# Mutating an antibody Fv against UPF0235 protein DCX07_04440

The target is UPF0235 protein DCX07_04440 from Planctomycetota: MRQQAGGVVVAVKAVPGASRDRVVGVLGDCLKIATSTAAEKGKANRALAAALADVLGVSPKSVELVSGPTSPRKEFLVTGLSADEARRRLTEA

The starting Fv, numbered sequentially along each chain (H: heavy, L: light, target residues unprefixed): VH: QVQLVQSGAEVKKPGASVKVSCKAFGYTIGDHDLHWVRQAPGQGLEWVGWIFRRDDDTNYAQKFQGRVTMTRDTSISTAYMELSRLRSDDTAVYYCARYKLLINGFDIWGQGTMVTVSS VL: DIQMTQSPSSVSASVGDRVTIACRASESISSNLNWYQQRPGKAPQLLIYAASRLQSGVPSRFSGSGSGTDFTLTINSLQPEDFATYYCQQSYGDVVTFGGGTKLEIK

Backbone model:
Amino acid sequence: MRQQAGGVVVAVKAVPGASRDRVVGVLGDCLKIATSTAAEKGKANRALAAALADVLGVSPKSVELVSGPTSPRKEFLVTGLSADEARRRLTEA
Amino acid sequence: QVQLVQSGAEVKKPGASVKVSCKAFGYTIGDHDLHWVRQAPGQGLEWVGWIFRRDDDTNYAQKFQGRVTMTRDTSISTAYMELSRLRSDDTAVYYCARYKLLINGFDIWGQGTMVTVSS
Amino acid sequence: DIQMTQSPSSVSASVGDRVTIACRASESISSNLNWYQQRPGKAPQLLIYAASRLQSGVPSRFSGSGSGTDFTLTINSLQPEDFATYYCQQSYGDVVTFGGGTKLEIK
């Protein structure tokens, strides 16, 4: 995770999941997000953003894809949250 | 102090069911994913499945699909694992364990519940 | 599913010895490998996470290394309390897998 003006940039890696999209752990400096929405890239990106918002306790509207729309590694900007606070919430998850 | 405290040992006959409880102290049980792991006597650790944080969704190891049910009652800070149609090779110590996302693993384990299945 | 293979299945050693335990994943898991210690009659306890990071309170004589598929746990100067069984573990997606365990016995 890296601090930016107005928020934090979070790196994400999508992995296979069962029934619901959710953060399931880490891979290097990426969050692993298990996703059931493998077939459509737009739906997958929205599902990843929603899972990230859920684990951080923020509105989905605060989560914006900023890198890697077609890549298995993506970056999301989470607005209104510092890198330190994001890490704290993830440590407690 | 954070801990998980499990229900006591159970002796069952083949074909019966068992329901093991796991009570959380020092944290809110629904804030973390909770996993169940078993260990047959003299054997290694075997993952059974998990119940997801904040909701009732679950994921079970394939060999337990159809026989295991994991639930949670957050009002009493307690999770449950029920295993049905027991057979002798289900004899094991069953552990609940708290999953931490940044570890990819388990930082707190219950003390274990011995379930013995014998004819 | 990813299979985790530990070796050896058991090792006999003396206090003060250096012991190395291996864990191999059937496919790359990056550095997502944990080690647990289980003393007889007790629940497992987390020892090392992310291949090489010591959990709080774990003595520095324990170390972990590796990435990809091959990982090791090293105990540099065995103490009496280190005689236990050691397990590696990974998680991928919704699935968790343990190695078969390595029993460390006093010689």

Nothing here is measured in a lab: every structure and every outcome is a computed prediction.

1. Problem: Quick check on H:F52H: predicted gain, loss, or wash? Solution: Loss, so the starting design remains the parent. H:Phe52 in CDR-H2 rests against target Arg22. The histidine variant cannot be placed reliably on the target, so its contacts are unknown, but the size and nonpolar face of a phenyl ring may suit that arginine better.

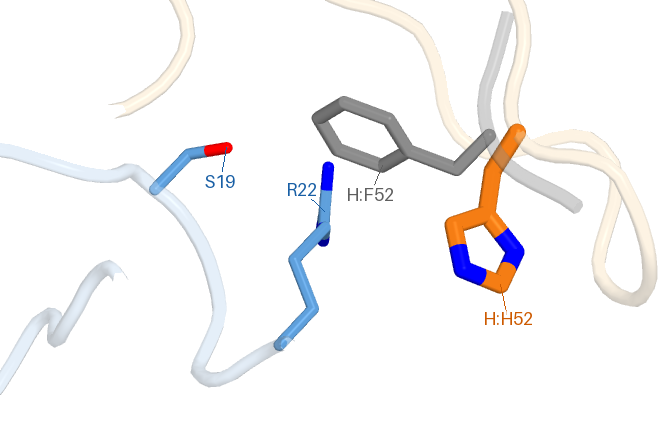
H:F52H beside target Ser19 and Arg22, with the old side chain gray, the new one orange and target residues blue. Dashes in these pictures mark polar contacts in a single prediction; the text goes by what most predictions agree on, which may be fewer bonds.

2. Problem: Compare H:N104A with the parent: which is predicted to bind more tightly? Solution: The parent, by far. H:Asn104 in CDR-H3 lies against Val26 and hydrogen-bonds to its backbone and to Lys32. Alanine's methyl group can make neither bond, which probably explains why no dependable binding arrangement emerges.

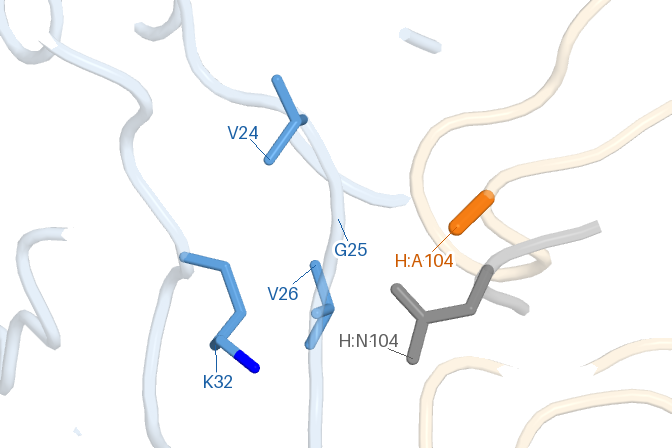
H:N104A with target Val24, Gly25, Val26 and Lys32.

3. Problem: What is your verdict on H:H32N: a help, a hindrance, or neither for predicted binding? Solution: A large help, and this design becomes the parent. H:His32 in CDR-H1 hydrogen-bonds to the Glu92 backbone and leans on Ala93. The smaller asparagine keeps the bond and gives up the packing. These contacts alone do not explain the gain.

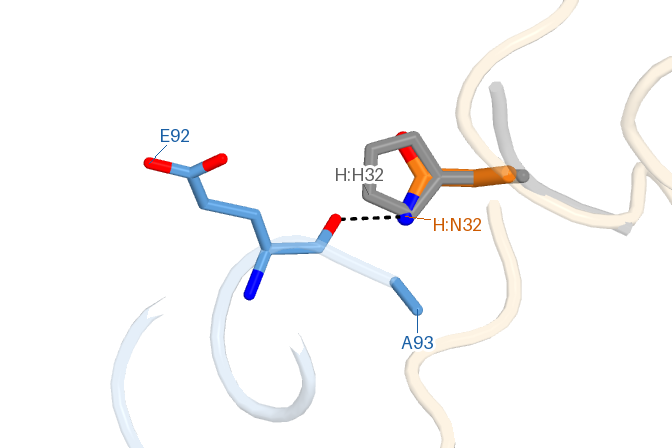
H:H32N with target Glu92 and Ala93.

4. Problem: Is L:S91W a computed gain, loss, or wash? Solution: A large loss. This CDR-L3 position bonds to Lys32 through its backbone with either side chain. Elsewhere, however, H:Asn104 and L:Asn32 lose their hydrogen bonds to the Val26 backbone. The bulky indole probably displaces its neighbours, and new contacts, including a backbone bond from H:Leu101 to Val26, do not compensate.

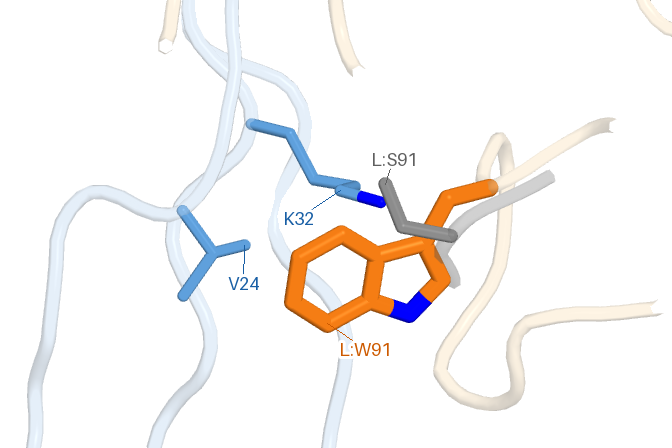
L:S91W with target Val24 and Lys32.

5. Problem: Which is expected to bind more tightly, H:D33E or the parent? Solution: The variant, which becomes the parent and retains H:H32N. H:Asp33 in CDR-H1 has no lasting target contact, whereas glutamate lies along Arg22 and forms a salt bridge with it. The extra methylene plausibly brings the charge within reach. Nearby, H:Asp57 releases Arg22, H:Trp50 and H:Phe52 gain contact with Arg20, and H:Arg53 trades its bond to the Val23 backbone for a salt bridge with target Asp54.

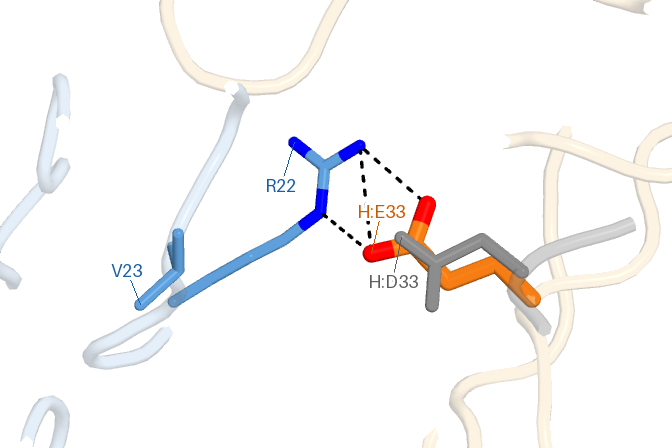
H:D33E with target Arg22 and Val23.

6. Problem: Does L:S30D help modelled binding, hinder it, or neither? Solution: Neither, and the parent stays. L:Ser30 in CDR-L1 only grazes Leu27. Aspartate sits against that leucine and adds a salt bridge with Lys13. Such a pair may repay little more than the cost of stripping water from its charges.

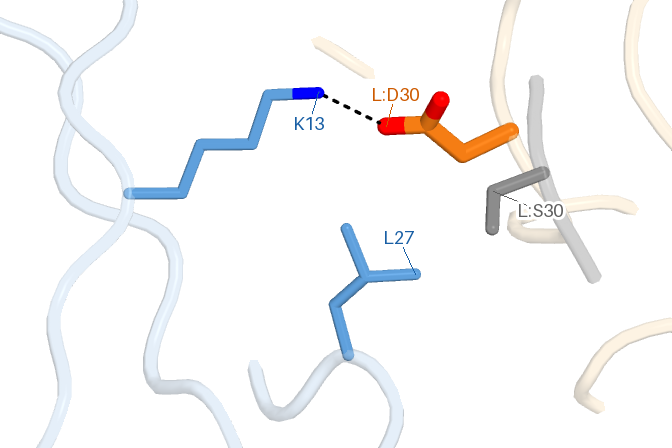
L:S30D with target Lys13 and Leu27.

7. Problem: Quick check on H:R54H: predicted gain, loss, or wash? Solution: Wash, so arginine stays. H:Arg54 in CDR-H2 makes a salt bridge with Asp54 on a target helix and hydrogen-bonds to its backbone. Histidine hardly reaches that residue. The interactions seem dispensable, perhaps because H:Arg53 also pairs with the same aspartate.

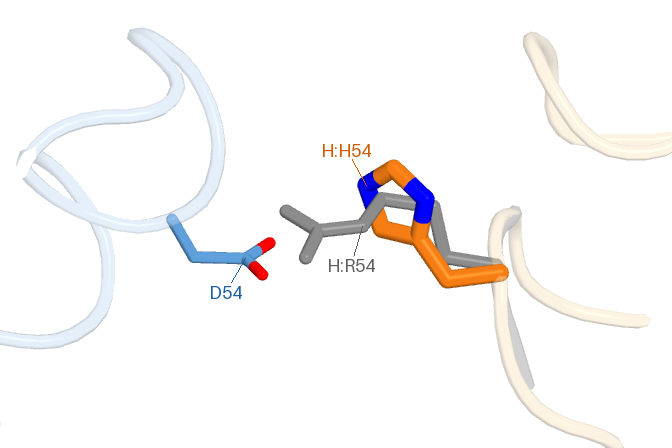
H:R54H with target Asp54.

8. Problem: Compare H:W50Y with the parent: which has the tighter predicted binding? Solution: Neither; they look equivalent, and tryptophan stays. H:Trp50 in CDR-H2 lies against Arg20 and Arg22. Tyrosine packs against Arg22 alone but also hydrogen-bonds to it, while other loops gain bonds to Lys32 and CDR-L3 sheds some contacts. Either aromatic ring appears to serve.

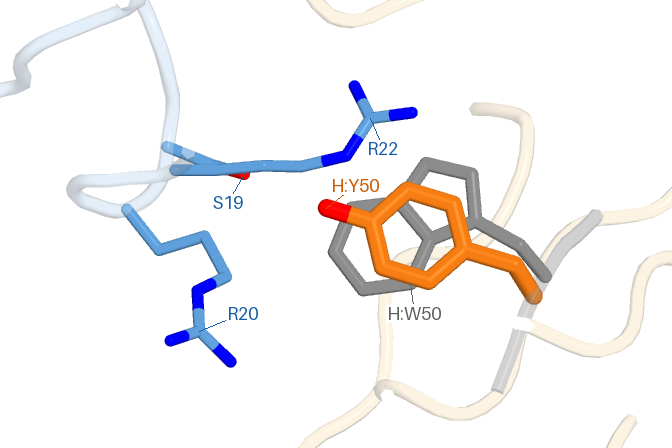
H:W50Y with target Ser19, Arg20 and Arg22.

9. Problem: Your verdict on L:D94H: a predicted help, hindrance, or neither? Solution: Neither, so it is not kept. L:Asp94 in CDR-L3 touches Ala18 and Ser19 and hydrogen-bonds to the latter. Histidine instead touches Gly17 and Ala18 and bonds to the Gly17 backbone. This target loop seems to offer polar side chains alternative partners of similar value.

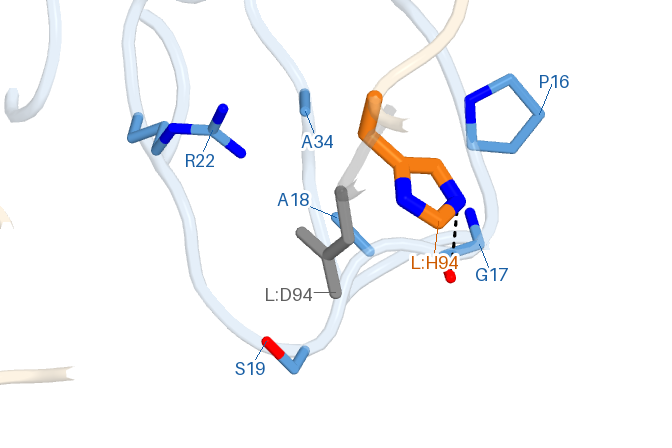
L:D94H with target Pro16 through Ser19, Arg22 and Ala34.

10. Problem: Does H:D57E compute as a gain, loss, or wash? Solution: Loss. At this CDR-H2 position, both acids rest against Arg20 and form a salt bridge with it, so the contacts leave the result unexplained. Since aspartate already reaches, extra length may only add strain or flexibility.

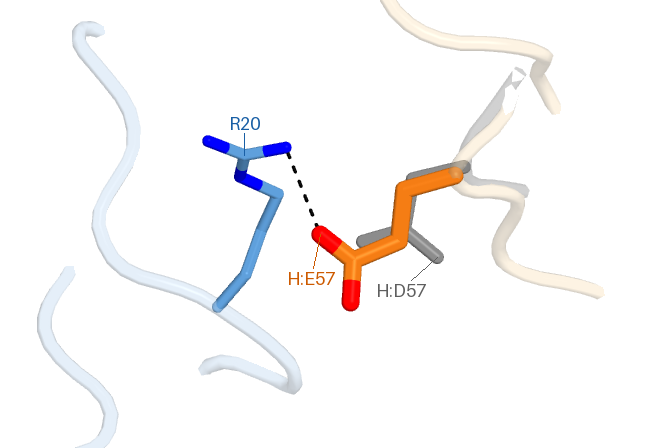
H:D57E with target Arg20.

11. Problem: Between H:N59G and the parent, which is modelled to bind more tightly? Solution: They look equivalent, and the parent stays. H:Asn59 in CDR-H2 merely brushes Ser19, and glycine makes no consistent contact. Bonds to Lys32 appear elsewhere as backbone bonds to Val26 and Arg22 disappear. The asparagine side chain apparently contributes little.

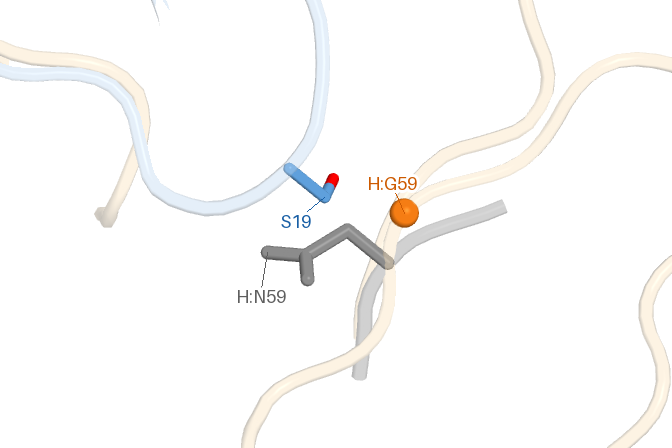
H:N59G with target Ser19.

12. Problem: Is H:F52W a help, a hindrance, or neither for predicted binding? Solution: A large hindrance. Tryptophan meets Arg20 and Arg22 just as H:Phe52 does, so the contacts give no clear cause. Together with the histidine result, this suggests a CDR-H2 site fitted to phenylalanine, where a larger or more polar ring sits poorly.

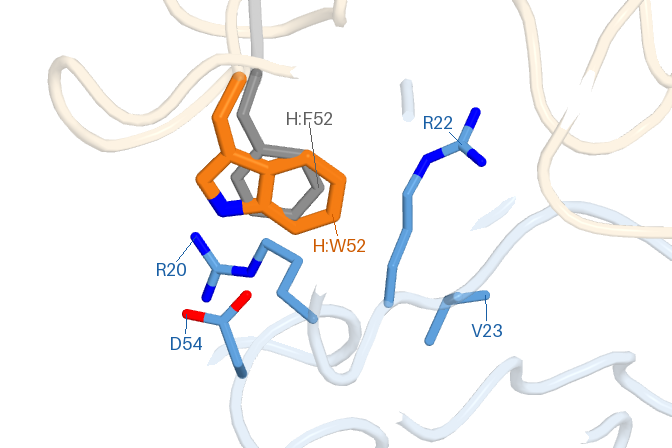
H:F52W with target Arg20, Arg22, Val23 and Asp54.

13. Problem: Quick check on the reversion H:N32H: predicted gain, loss, or wash? Solution: Wash, and asparagine stays. Histidine exchanges the bond to the Glu92 backbone for packing against Ala93, while H:Lys100 leaves the Thr91 backbone for Ala93. The large effect in design 3 is not undone. The parent now carries H:D33E, so the value of H:Asn32 may depend on its neighbour.

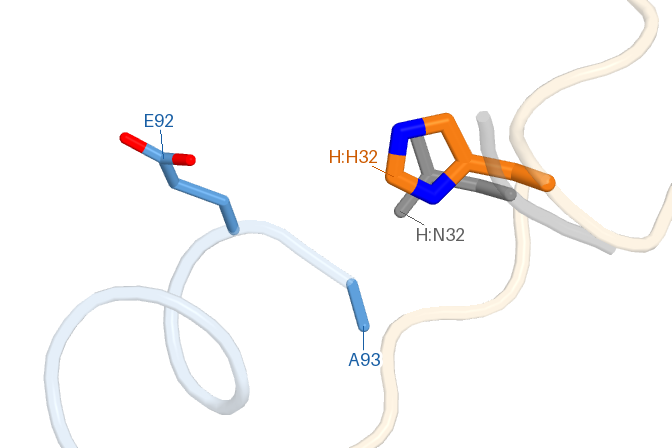
H:N32H with target Glu92 and Ala93.

14. Problem: Compare L:S31M with the parent: which is expected to bind more tightly? Solution: Neither, so serine stays. Both side chains only skim Leu27 from CDR-L1. Methionine's longer, nonpolar chain apparently finds little target surface to cover.

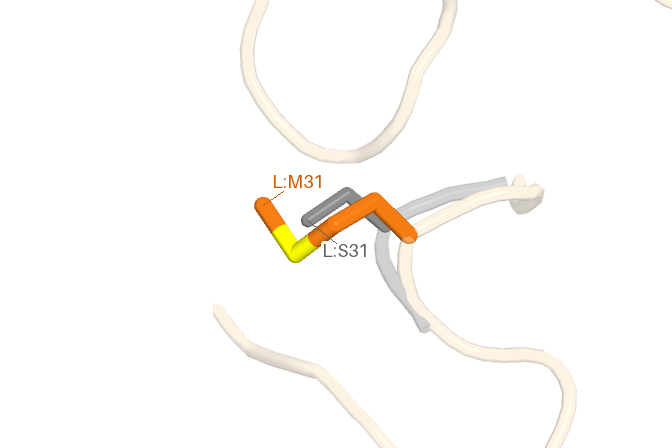
The site of L:S31M, with no target residue near enough to draw.

15. Problem: How would you judge H:D31N for modelled binding: help, hindrance, or neither? Solution: Neither, really, and the parent is unchanged. Acid and amide alike make only glancing contact with Glu92 and Ala93, suggesting that the negative charge matters little at this edge of CDR-H1.

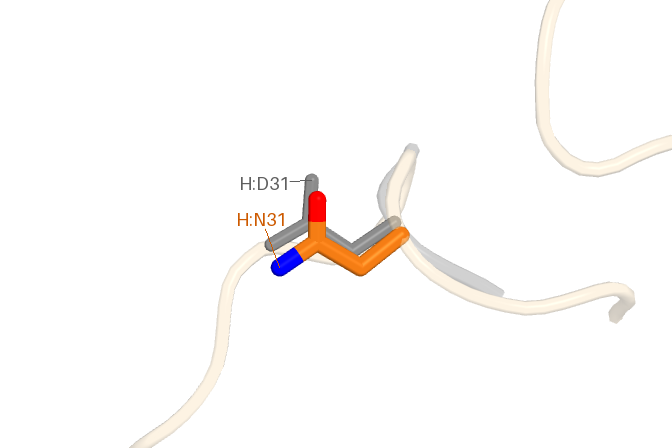
The site of H:D31N, with no target residue near enough to draw.

16. Problem: Is H:Y99F a predicted gain, loss, or wash? Solution: A large loss. H:Tyr99 in CDR-H3 hydrogen-bonds to the backbone of Val24 in a target strand. Phenylalanine lacks the hydroxyl and scarcely meets Val24 or Ala93, and H:Leu101 also loses its backbone bond to Val26. The hydroxyl probably anchors the loop while satisfying a polar backbone group.

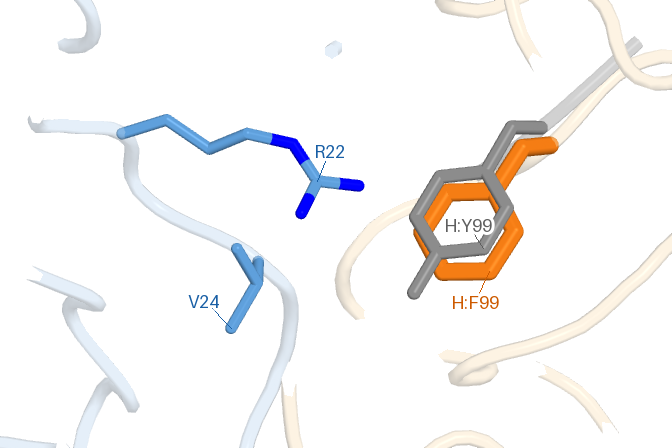
H:Y99F with target Arg22 and Val24.

The best overall is design 5, carrying H:H32N/H:D33E and predicted to bind far better than the start: VH: QVQLVQSGAEVKKPGASVKVSCKAFGYTIGDNELHWVRQAPGQGLEWVGWIFRRDDDTNYAQKFQGRVTMTRDTSISTAYMELSRLRSDDTAVYYCARYKLLINGFDIWGQGTMVTVSS VL: DIQMTQSPSSVSASVGDRVTIACRASESISSNLNWYQQRPGKAPQLLIYAASRLQSGVPSRFSGSGSGTDFTLTINSLQPEDFATYYCQQSYGDVVTFGGGTKLEIK

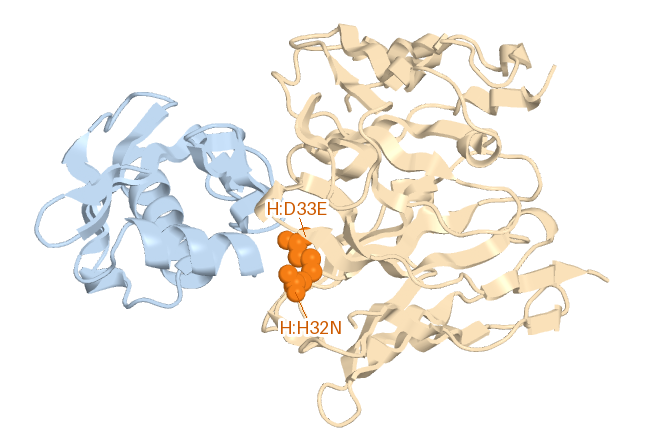
The whole final complex, with the target pale blue, the binder pale orange and the H:H32N/H:D33E side chains as orange spheres.

The predictions favor a binder that hydrogen-bonds to the backbone of the target strand around Val24 and Val26, using the hydroxyl of H:Tyr99 and the amide of H:Asn104. They also favor surrounding Arg20 and Arg22 with aromatic rings and acids of suitable reach: H:Phe52, tryptophan or tyrosine at H:50, the longer glutamate at H:33 and the shorter aspartate at H:57. Asparagine at H:32 helps greatly in the starting design, though histidine does about as well once H:Glu33 is present.

They disfavor removing the polar groups that hold the strand, putting bulky tryptophan in place of L:Ser91, swapping H:Phe52 for histidine or tryptophan, and lengthening H:Asp57. Salt bridges matter unevenly: reaching Arg22 from H:33 improves predicted binding, while adding a bridge to Lys13 or dropping one to target Asp54 changes little.